Engineer: The target is the head-to-tail stopper: MIHIPFTGNLAAQRRITTVHRIDVTEHGADPGADARVQLKDTDSNGVLLCDIRLAPKESRHIAFSPPLYFPAGVYLQVSAGTVRGSVTGE

The starting binder is a nanobody: QVQLQESGGGLVQAGGSLRLSCAASERISSFKSMGWFRQAPGREREFLAQIMIKTGPTYYAESVKDRTTISRDNAKNTVYLEMNNLNADDTGIYFCAASRSLGIGRPDDFDYWGQGTQVTVSS

Folding the sequences together gives this model.
């Protein structure tokens, strides 16, 4: 199981084809802002598999059963706001 | 026009099980996901469970994951919720919801809603 931290877009992780969990917090300057994180296969133009919205200062902890499958590797895009978090997969 | 119809609600004794169905007016494969929420009087809608229709992954609220199962039957255009070991805190209106997006666990992520079915847990 591999844990990969992020504070912005996460470049394609070709060795990570399954995502078991994502942990993410909106981390903008006070009072914060809405944020959005998208998990895609391969790159920014890839198939979207998960779309996570966050309210200001919200933390989300999401586990999937079975894990989400990214055939060519997971890519993570911060499409709005400012976040920090980690992706857990293998 | 998409319509979702919940069934299976009613009075349930504490310690019993809840088995709800949600029938869709179109093929459920037209949605990215479907899920279940509930609302107790005076409270906001609470996420319970969600299933990605095409690929199968499920996601559950932490508070109910150990006693809750969401499943689907594509042939019947139906999604199910089973919840075991009910208690009085499980009383409320249970809503089926469907989404054409891959948003996770928020009411705002869902585009279509059923009218809800009342579940009342008696002691």
């Amino acid at each position: 199981m591999i844990h990969i931290p992020f504070t912005g877009n996460l470049a394609a992780q070709r060795r990570i084809t399954t995502v078991h969990r994502i942990d993410v917090t909106e981390h903008g300057a006070d009072p914060g802002a809405d944020a959005r994180v998208q998990l895609k296969d391969t790159d920014s133009n890839g198939v979207l598999l998960c779309d996570i919205r966050l309210a200001p200062k919200e933390s989300r902890h999401i586990a999937f059963s079975p894990p989400l499958y990214f055939p060519a590797g997971v890519y993570l895009q911060v499409s709005a706001g400012t976040v920090r978090g980690s992706v857990t997969g293998e | 026009q998409v319509q979702l119809q919940e069934s299976g609600g009613g009075l349930v004794q504490a310690g019993g099980s809840l088995r709800l169905s949600c029938a869709a007016s179109e093929r459920i494969s037209s949605f990215k996901s479907m899920g279940w929420f509930r609302q107790a009087p005076g409270r906001e809608r609470e996420f319970l469970a969600q299933i990605m229709i095409k690929t199968g992954p499920t996601y559950y609220a932490e508070s109910v994951k150990d006693r809750t199962t969401i499943s689907r039957d594509n042939a019947k255009n139906t999604v199910y919720l089973e919840m075991n070991n009910l208690n009085a805190d499980d009383t409320g209106i249970y809503f089926c919801a469907a989404s054409r997006s891959l948003g996770i666990g928020r009411p705002d992520d869902f585009d279509y809603w059923g009218q809800g079915t009342q579940v009342t847990v008696s002691s």

Where does it sit?

Analyst: Mainly on target strand residues L49 to L54, R60 and I62 to S65, plus nearby loops. The binder, numbered sequentially along its chain, contacts them through CDR2 and CDR3. All structures and binding changes here are a model's predictions, not experimental observations.

Engineer: The first variant pairs L102P with I104F in CDR3. L102 packs against target L48 and L49, and I104 against C50, I62 and F64. Both form backbone hydrogen bonds with target D51, and I104 another with R60.

Analyst: The pair is disfavored by the calculation, and no reliable pose emerges. Proline lacks a backbone NH and phenylalanine is bulkier, so either could disturb the pairing with D51.

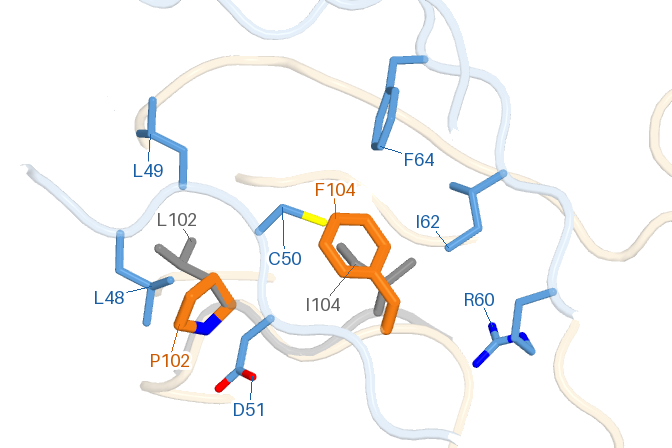
L102P and I104F near target L48 to D51, R60, I62 and F64, with old side chains gray, new ones orange and target residues blue. The close-ups each come from a single predicted structure, whose polar contacts are dashed; the description keeps to bonds found in a majority of the models.

Engineer: What about G103N? That glycine only grazes target D51.

Analyst: Predicted affinity is much lower, and the binder's placement is uncertain. Lying between two residues that pair with D51, this position may need glycine's small size or flexibility.

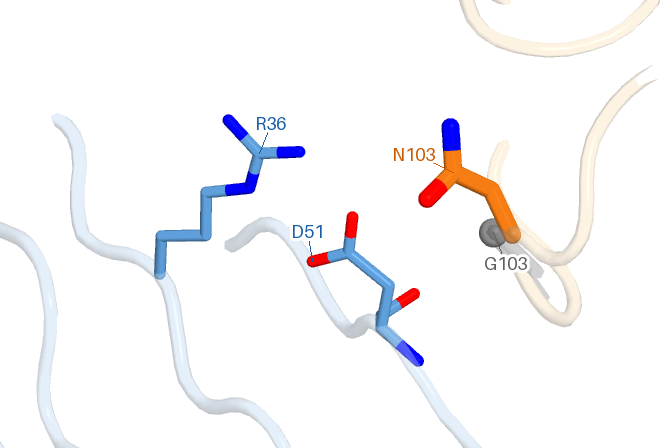
G103N beside target R36 and D51.

Engineer: In CDR2, T58 has a backbone-to-backbone hydrogen bond with target S65 and another bond to that residue's backbone. What does T58Q do?

Analyst: It brings a large predicted gain and becomes the best design so far. Q58 keeps only the backbone-to-backbone bond, so the contacts don't explain the improvement.

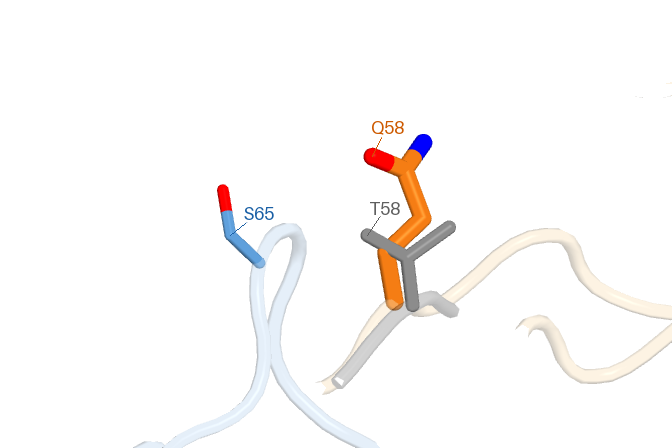
T58Q beside target S65.

Engineer: With Q58 in place, binder R106 rests against target R53 and R60 and forms a salt bridge with E58. And R106Y?

Analyst: It is strongly disfavored by the calculation. Tyrosine keeps the packing and hydrogen bonds to target E58, but a neutral hydroxyl probably cannot replace the charge pairing.

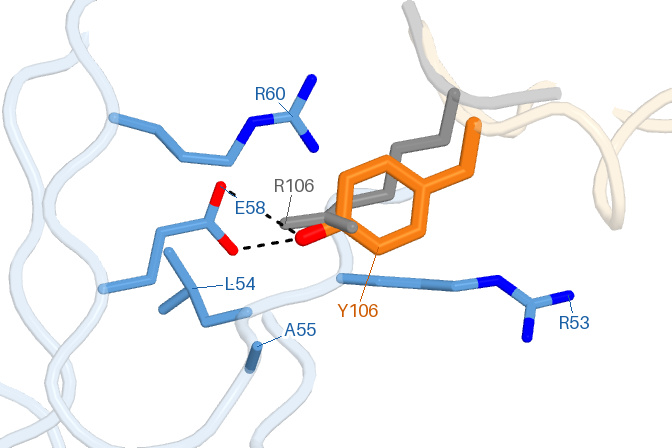
R106Y among target R53, E58 and R60.

Engineer: Binder P57 lies against target F64 and L68. How does P57V fare?

Analyst: Predicted affinity is lower. Valine touches the same two residues, so the contacts offer no clear reason.

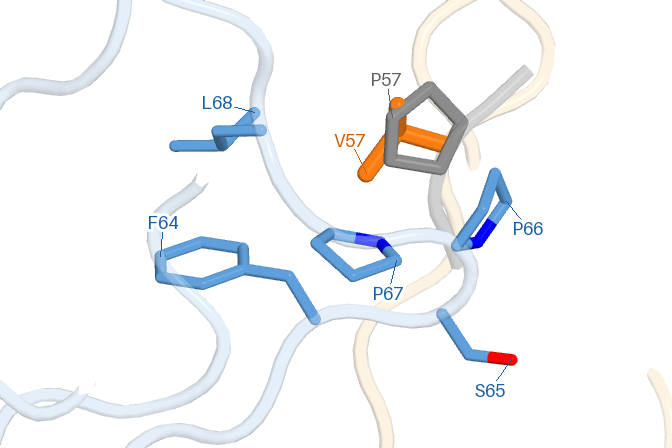
P57V beside target F64 to L68.

Engineer: R106Q puts an amide in place of the arginine that pairs with target E58.

Analyst: That is a large predicted loss, without a dependable pose. Glutamine is long and polar but uncharged, which again suggests the salt bridge matters.

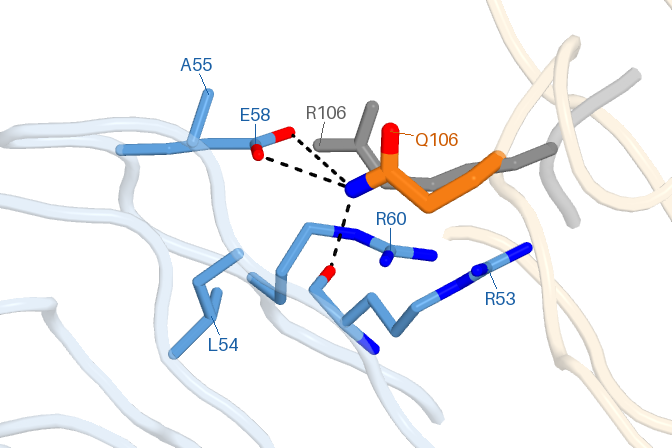
R106Q near target R53, E58 and R60.

Engineer: Suppose Y59M comes with R106W. Binder Y59 packs against target I62 and F64, while R106 holds that salt bridge.

Analyst: The combination is predicted to be strongly deleterious, and the model cannot settle on a pose. Losing the charge could be enough, so methionine's own effect is unknown.

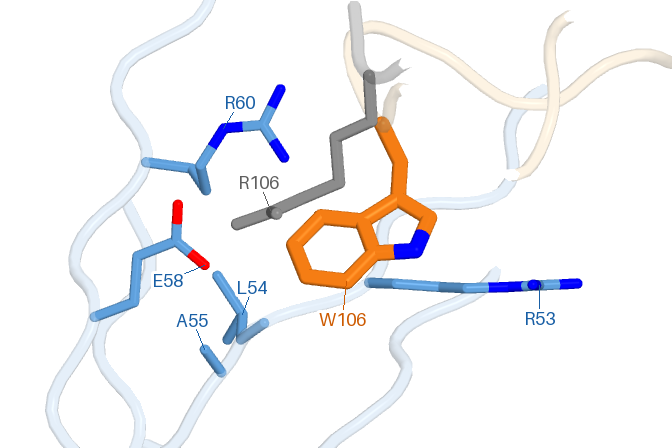
R106W near target R53, E58 and R60.

Engineer: Then Y59L alone, facing target I62 and F64?

Analyst: Predicted affinity is far lower, with no trustworthy placement. Leucine suits a nonpolar patch chemically, so its shape may be the problem.

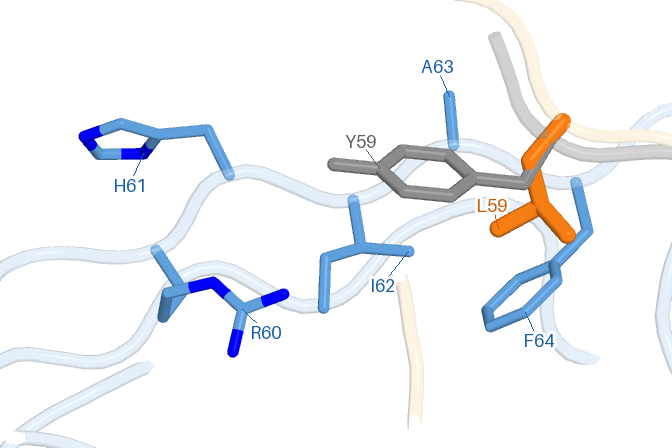
Y59L opposite target R60 to F64.

Engineer: And Y59V, replacing the same tyrosine against target I62 and F64?

Analyst: It is favored by the calculation, making this the best design so far. Valine retains both contacts, though binder P57 loses its contact with F64. Unlike leucine, valine branches right next to the backbone, which may suit an extended chain and fit the patch more compactly.

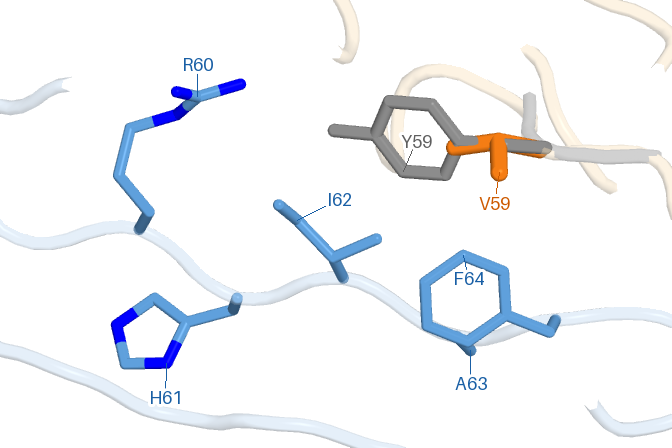
Y59V opposite target R60 to F64.

Engineer: Building on Q58 and V59, take G103L with R106S. G103 brushes target D51, and R106 pairs with E58, touches R53 and sits near the like-charged R60.

Analyst: The predicted loss is large and the pose unresolved. Added bulk at 103 and lost charge at 106 are both plausible causes.

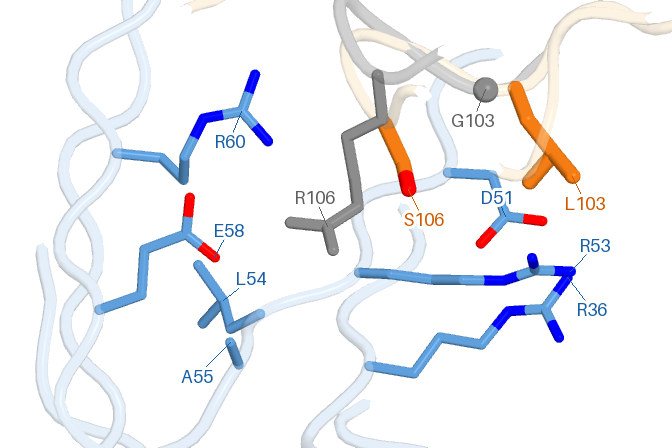
G103L and R106S near target D51, R53, E58 and R60.

Engineer: Binder P57 now packs only against target L68. What happens with P57A?

Analyst: It is heavily disfavored by the calculation. Alanine just skims target S65, P66 and L68, and is probably too small to cover this nonpolar spot.

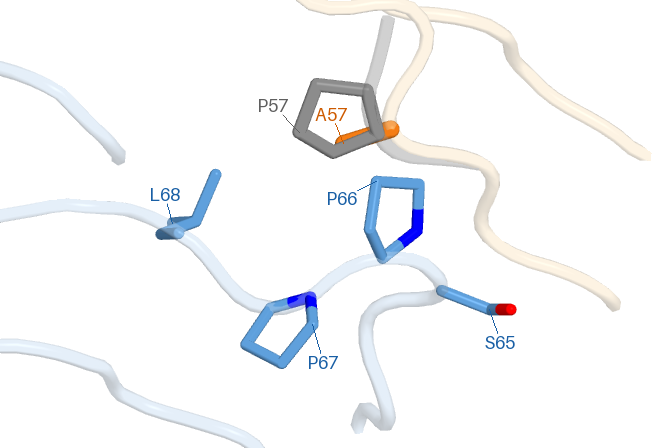
P57A beside target S65 to L68.

Engineer: How about R106L, where arginine touches target R53 and bridges to E58?

Analyst: Predicted affinity is lower. Leucine packs against target R53 and R60 but has no salt bridge. Nonpolar packing and relief of charge repulsion may partly compensate, though the contacts don't establish why the drop is milder than with tyrosine.

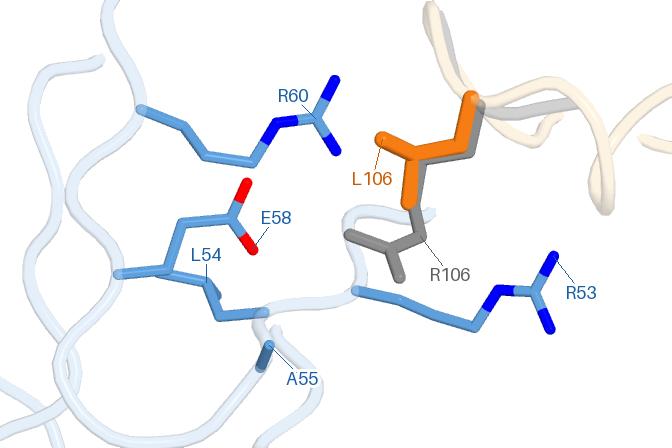
R106L among target R53, E58 and R60.

Engineer: Consider P57A plus G103S, at the positions by target L68 and D51 respectively.

Analyst: Together they give a large predicted loss. A57 again makes only glancing contacts, and S103 lightly touches target D51 and R53. P57A alone already costs a lot, so serine cannot be judged.

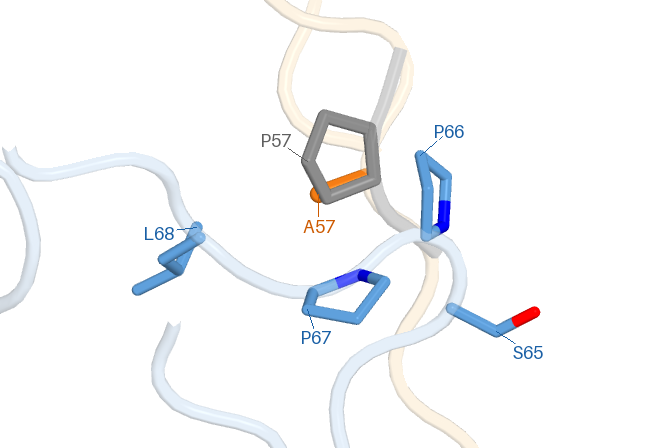
P57A beside target S65 to L68.

Engineer: Binder D109 forms a salt bridge with target R53. What does D109R do?

Analyst: It is predicted to be highly deleterious, and no convincing pose remains. Reversing the charge likely turns attraction to R53 into repulsion.

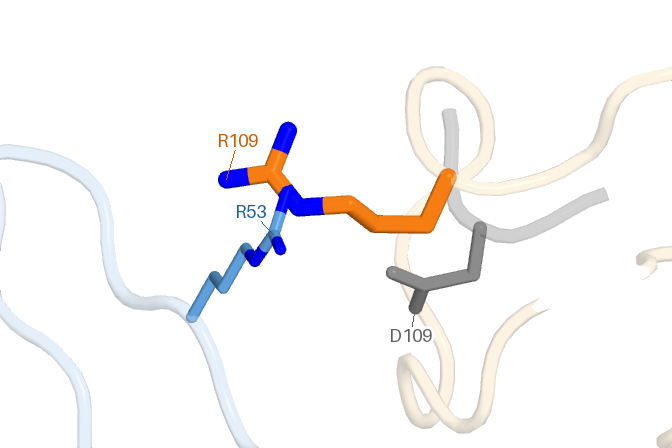
D109R beside target R53.

Engineer: And R106N, at the arginine reaching target E58?

Analyst: Predicted affinity is much lower, with the placement in doubt. Asparagine is short and neutral, so it probably supplies neither the reach nor the charge.

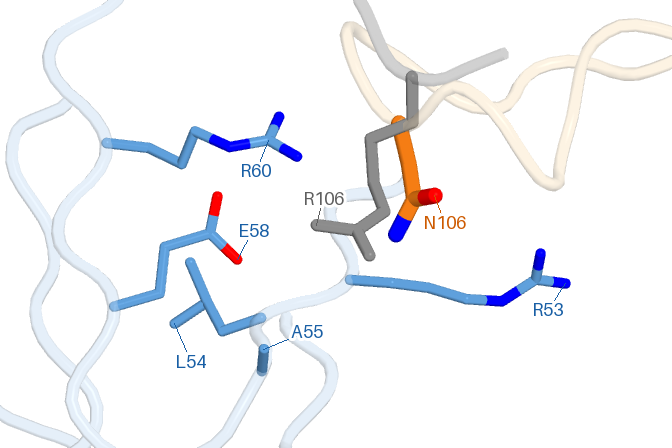
R106N near target R53, E58 and R60.

Engineer: G103Y puts a ring where glycine scarcely meets target D51.

Analyst: The calculation strongly disfavors it and finds no secure pose. As with asparagine here, the side chain may crowd the target or distort the loop.

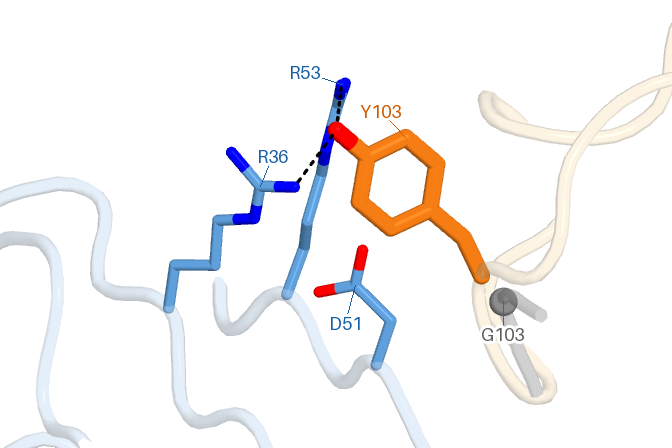
G103Y near target R36, D51 and R53.

Engineer: What about P57V with Q58R? P57 rests on target L68, and Q58 pairs with the backbone of S65.

Analyst: The pair is predicted to be beneficial and becomes the best design so far. V57 packs against target F64, P66 and L68, while R58 keeps the backbone bond. Broader nonpolar contact may help, but P57V alone was a predicted loss when position 59 was tyrosine. The difference could come from V59, R58 or both, so neither new substitution earns the credit alone.

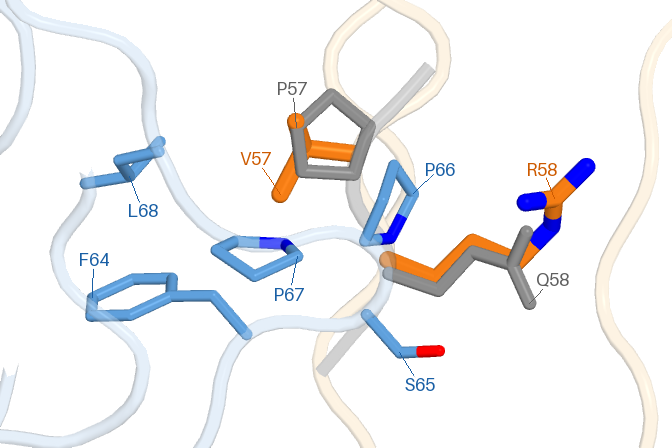
P57V and Q58R near target F64 to L68.

Engineer: From that design, take L102R with D109Y. L102 packs against target L48 and L49 and pairs with D51, and D109 bridges to R53.

Analyst: That is a large predicted loss, with no well-defined pose. One substitution puts a charge against two leucines and the other removes a salt bridge, so either could be responsible.

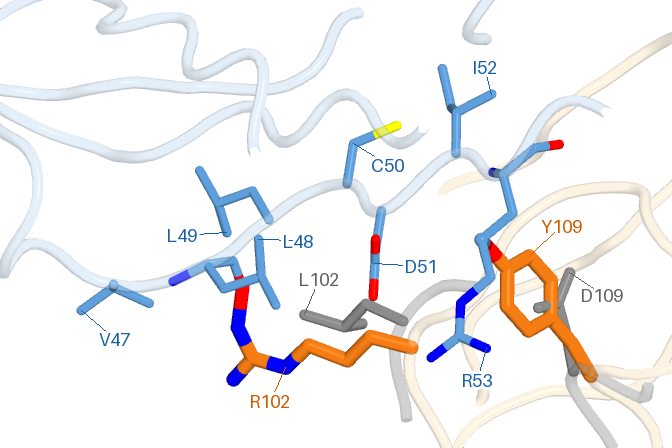
L102R and D109Y along target V47 to R53.

Engineer: And I104P with R106V? I104 packs against target C50 and I62 and hydrogen bonds through its backbone to D51 and R60, while R106 pairs with E58.

Analyst: Predicted affinity is far lower and the pose unreliable. Proline may break the backbone pairing, and valine cannot form the salt bridge, but their effects aren't separable.

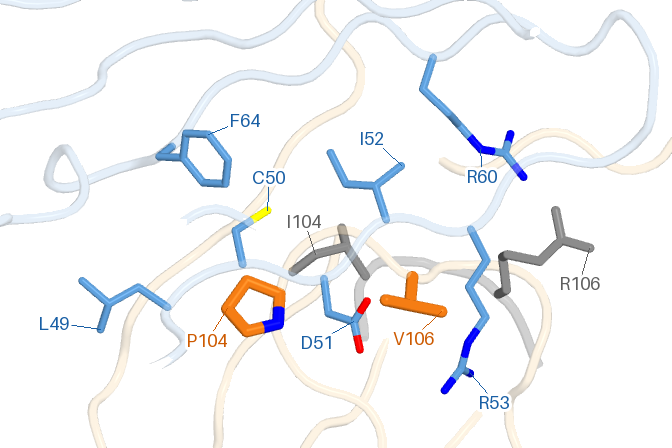
I104P and R106V near target L49 to R53, R60 and F64.

Engineer: Which design is best overall?

Analyst: The one carrying P57V, T58R and Y59V relative to the start, with CDR3 unchanged. Its predicted affinity is much higher than the starting nanobody's, and the model is confident in its interface.

Its sequence is: QVQLQESGGGLVQAGGSLRLSCAASERISSFKSMGWFRQAPGREREFLAQIMIKTGVRVYAESVKDRTTISRDNAKNTVYLEMNNLNADDTGIYFCAASRSLGIGRPDDFDYWGQGTQVTVSS

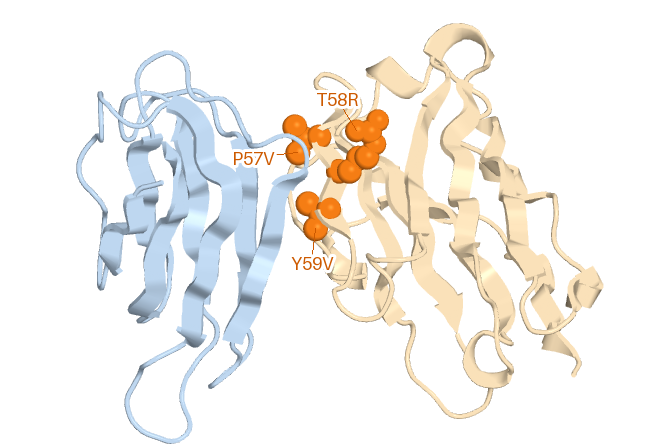
The final complex, with the target pale blue, the binder pale orange and side chains that differ from the start as orange spheres.

Engineer: So what does this target want from a binder?

Analyst: The predictions favor backbone pairing in two places, binder 58 with target S65 and binder 102 and 104 with target D51, flanked by nonpolar packing. In CDR2, that means valine at 59 against target I62 and F64, and proline or, alongside R58 and V59, valine at 57 against target L68. Position 58 accommodates long polar side chains.

In CDR3, the favored design keeps L102 against target L48 and L49, I104 against C50 and I62, and glycine between them, although 102 and 104 are only ever changed alongside another position. Charges are matched, with binder R106 facing target E58 and binder D109 facing target R53, whose contacts also include a backbone hydrogen bond from binder D108.

The predictions argue against alanine at 57, leucine at 59, sizeable side chains at 103, neutral replacements at 106 and a positive charge at 109. Proline in the segment pairing with target D51 also looks risky.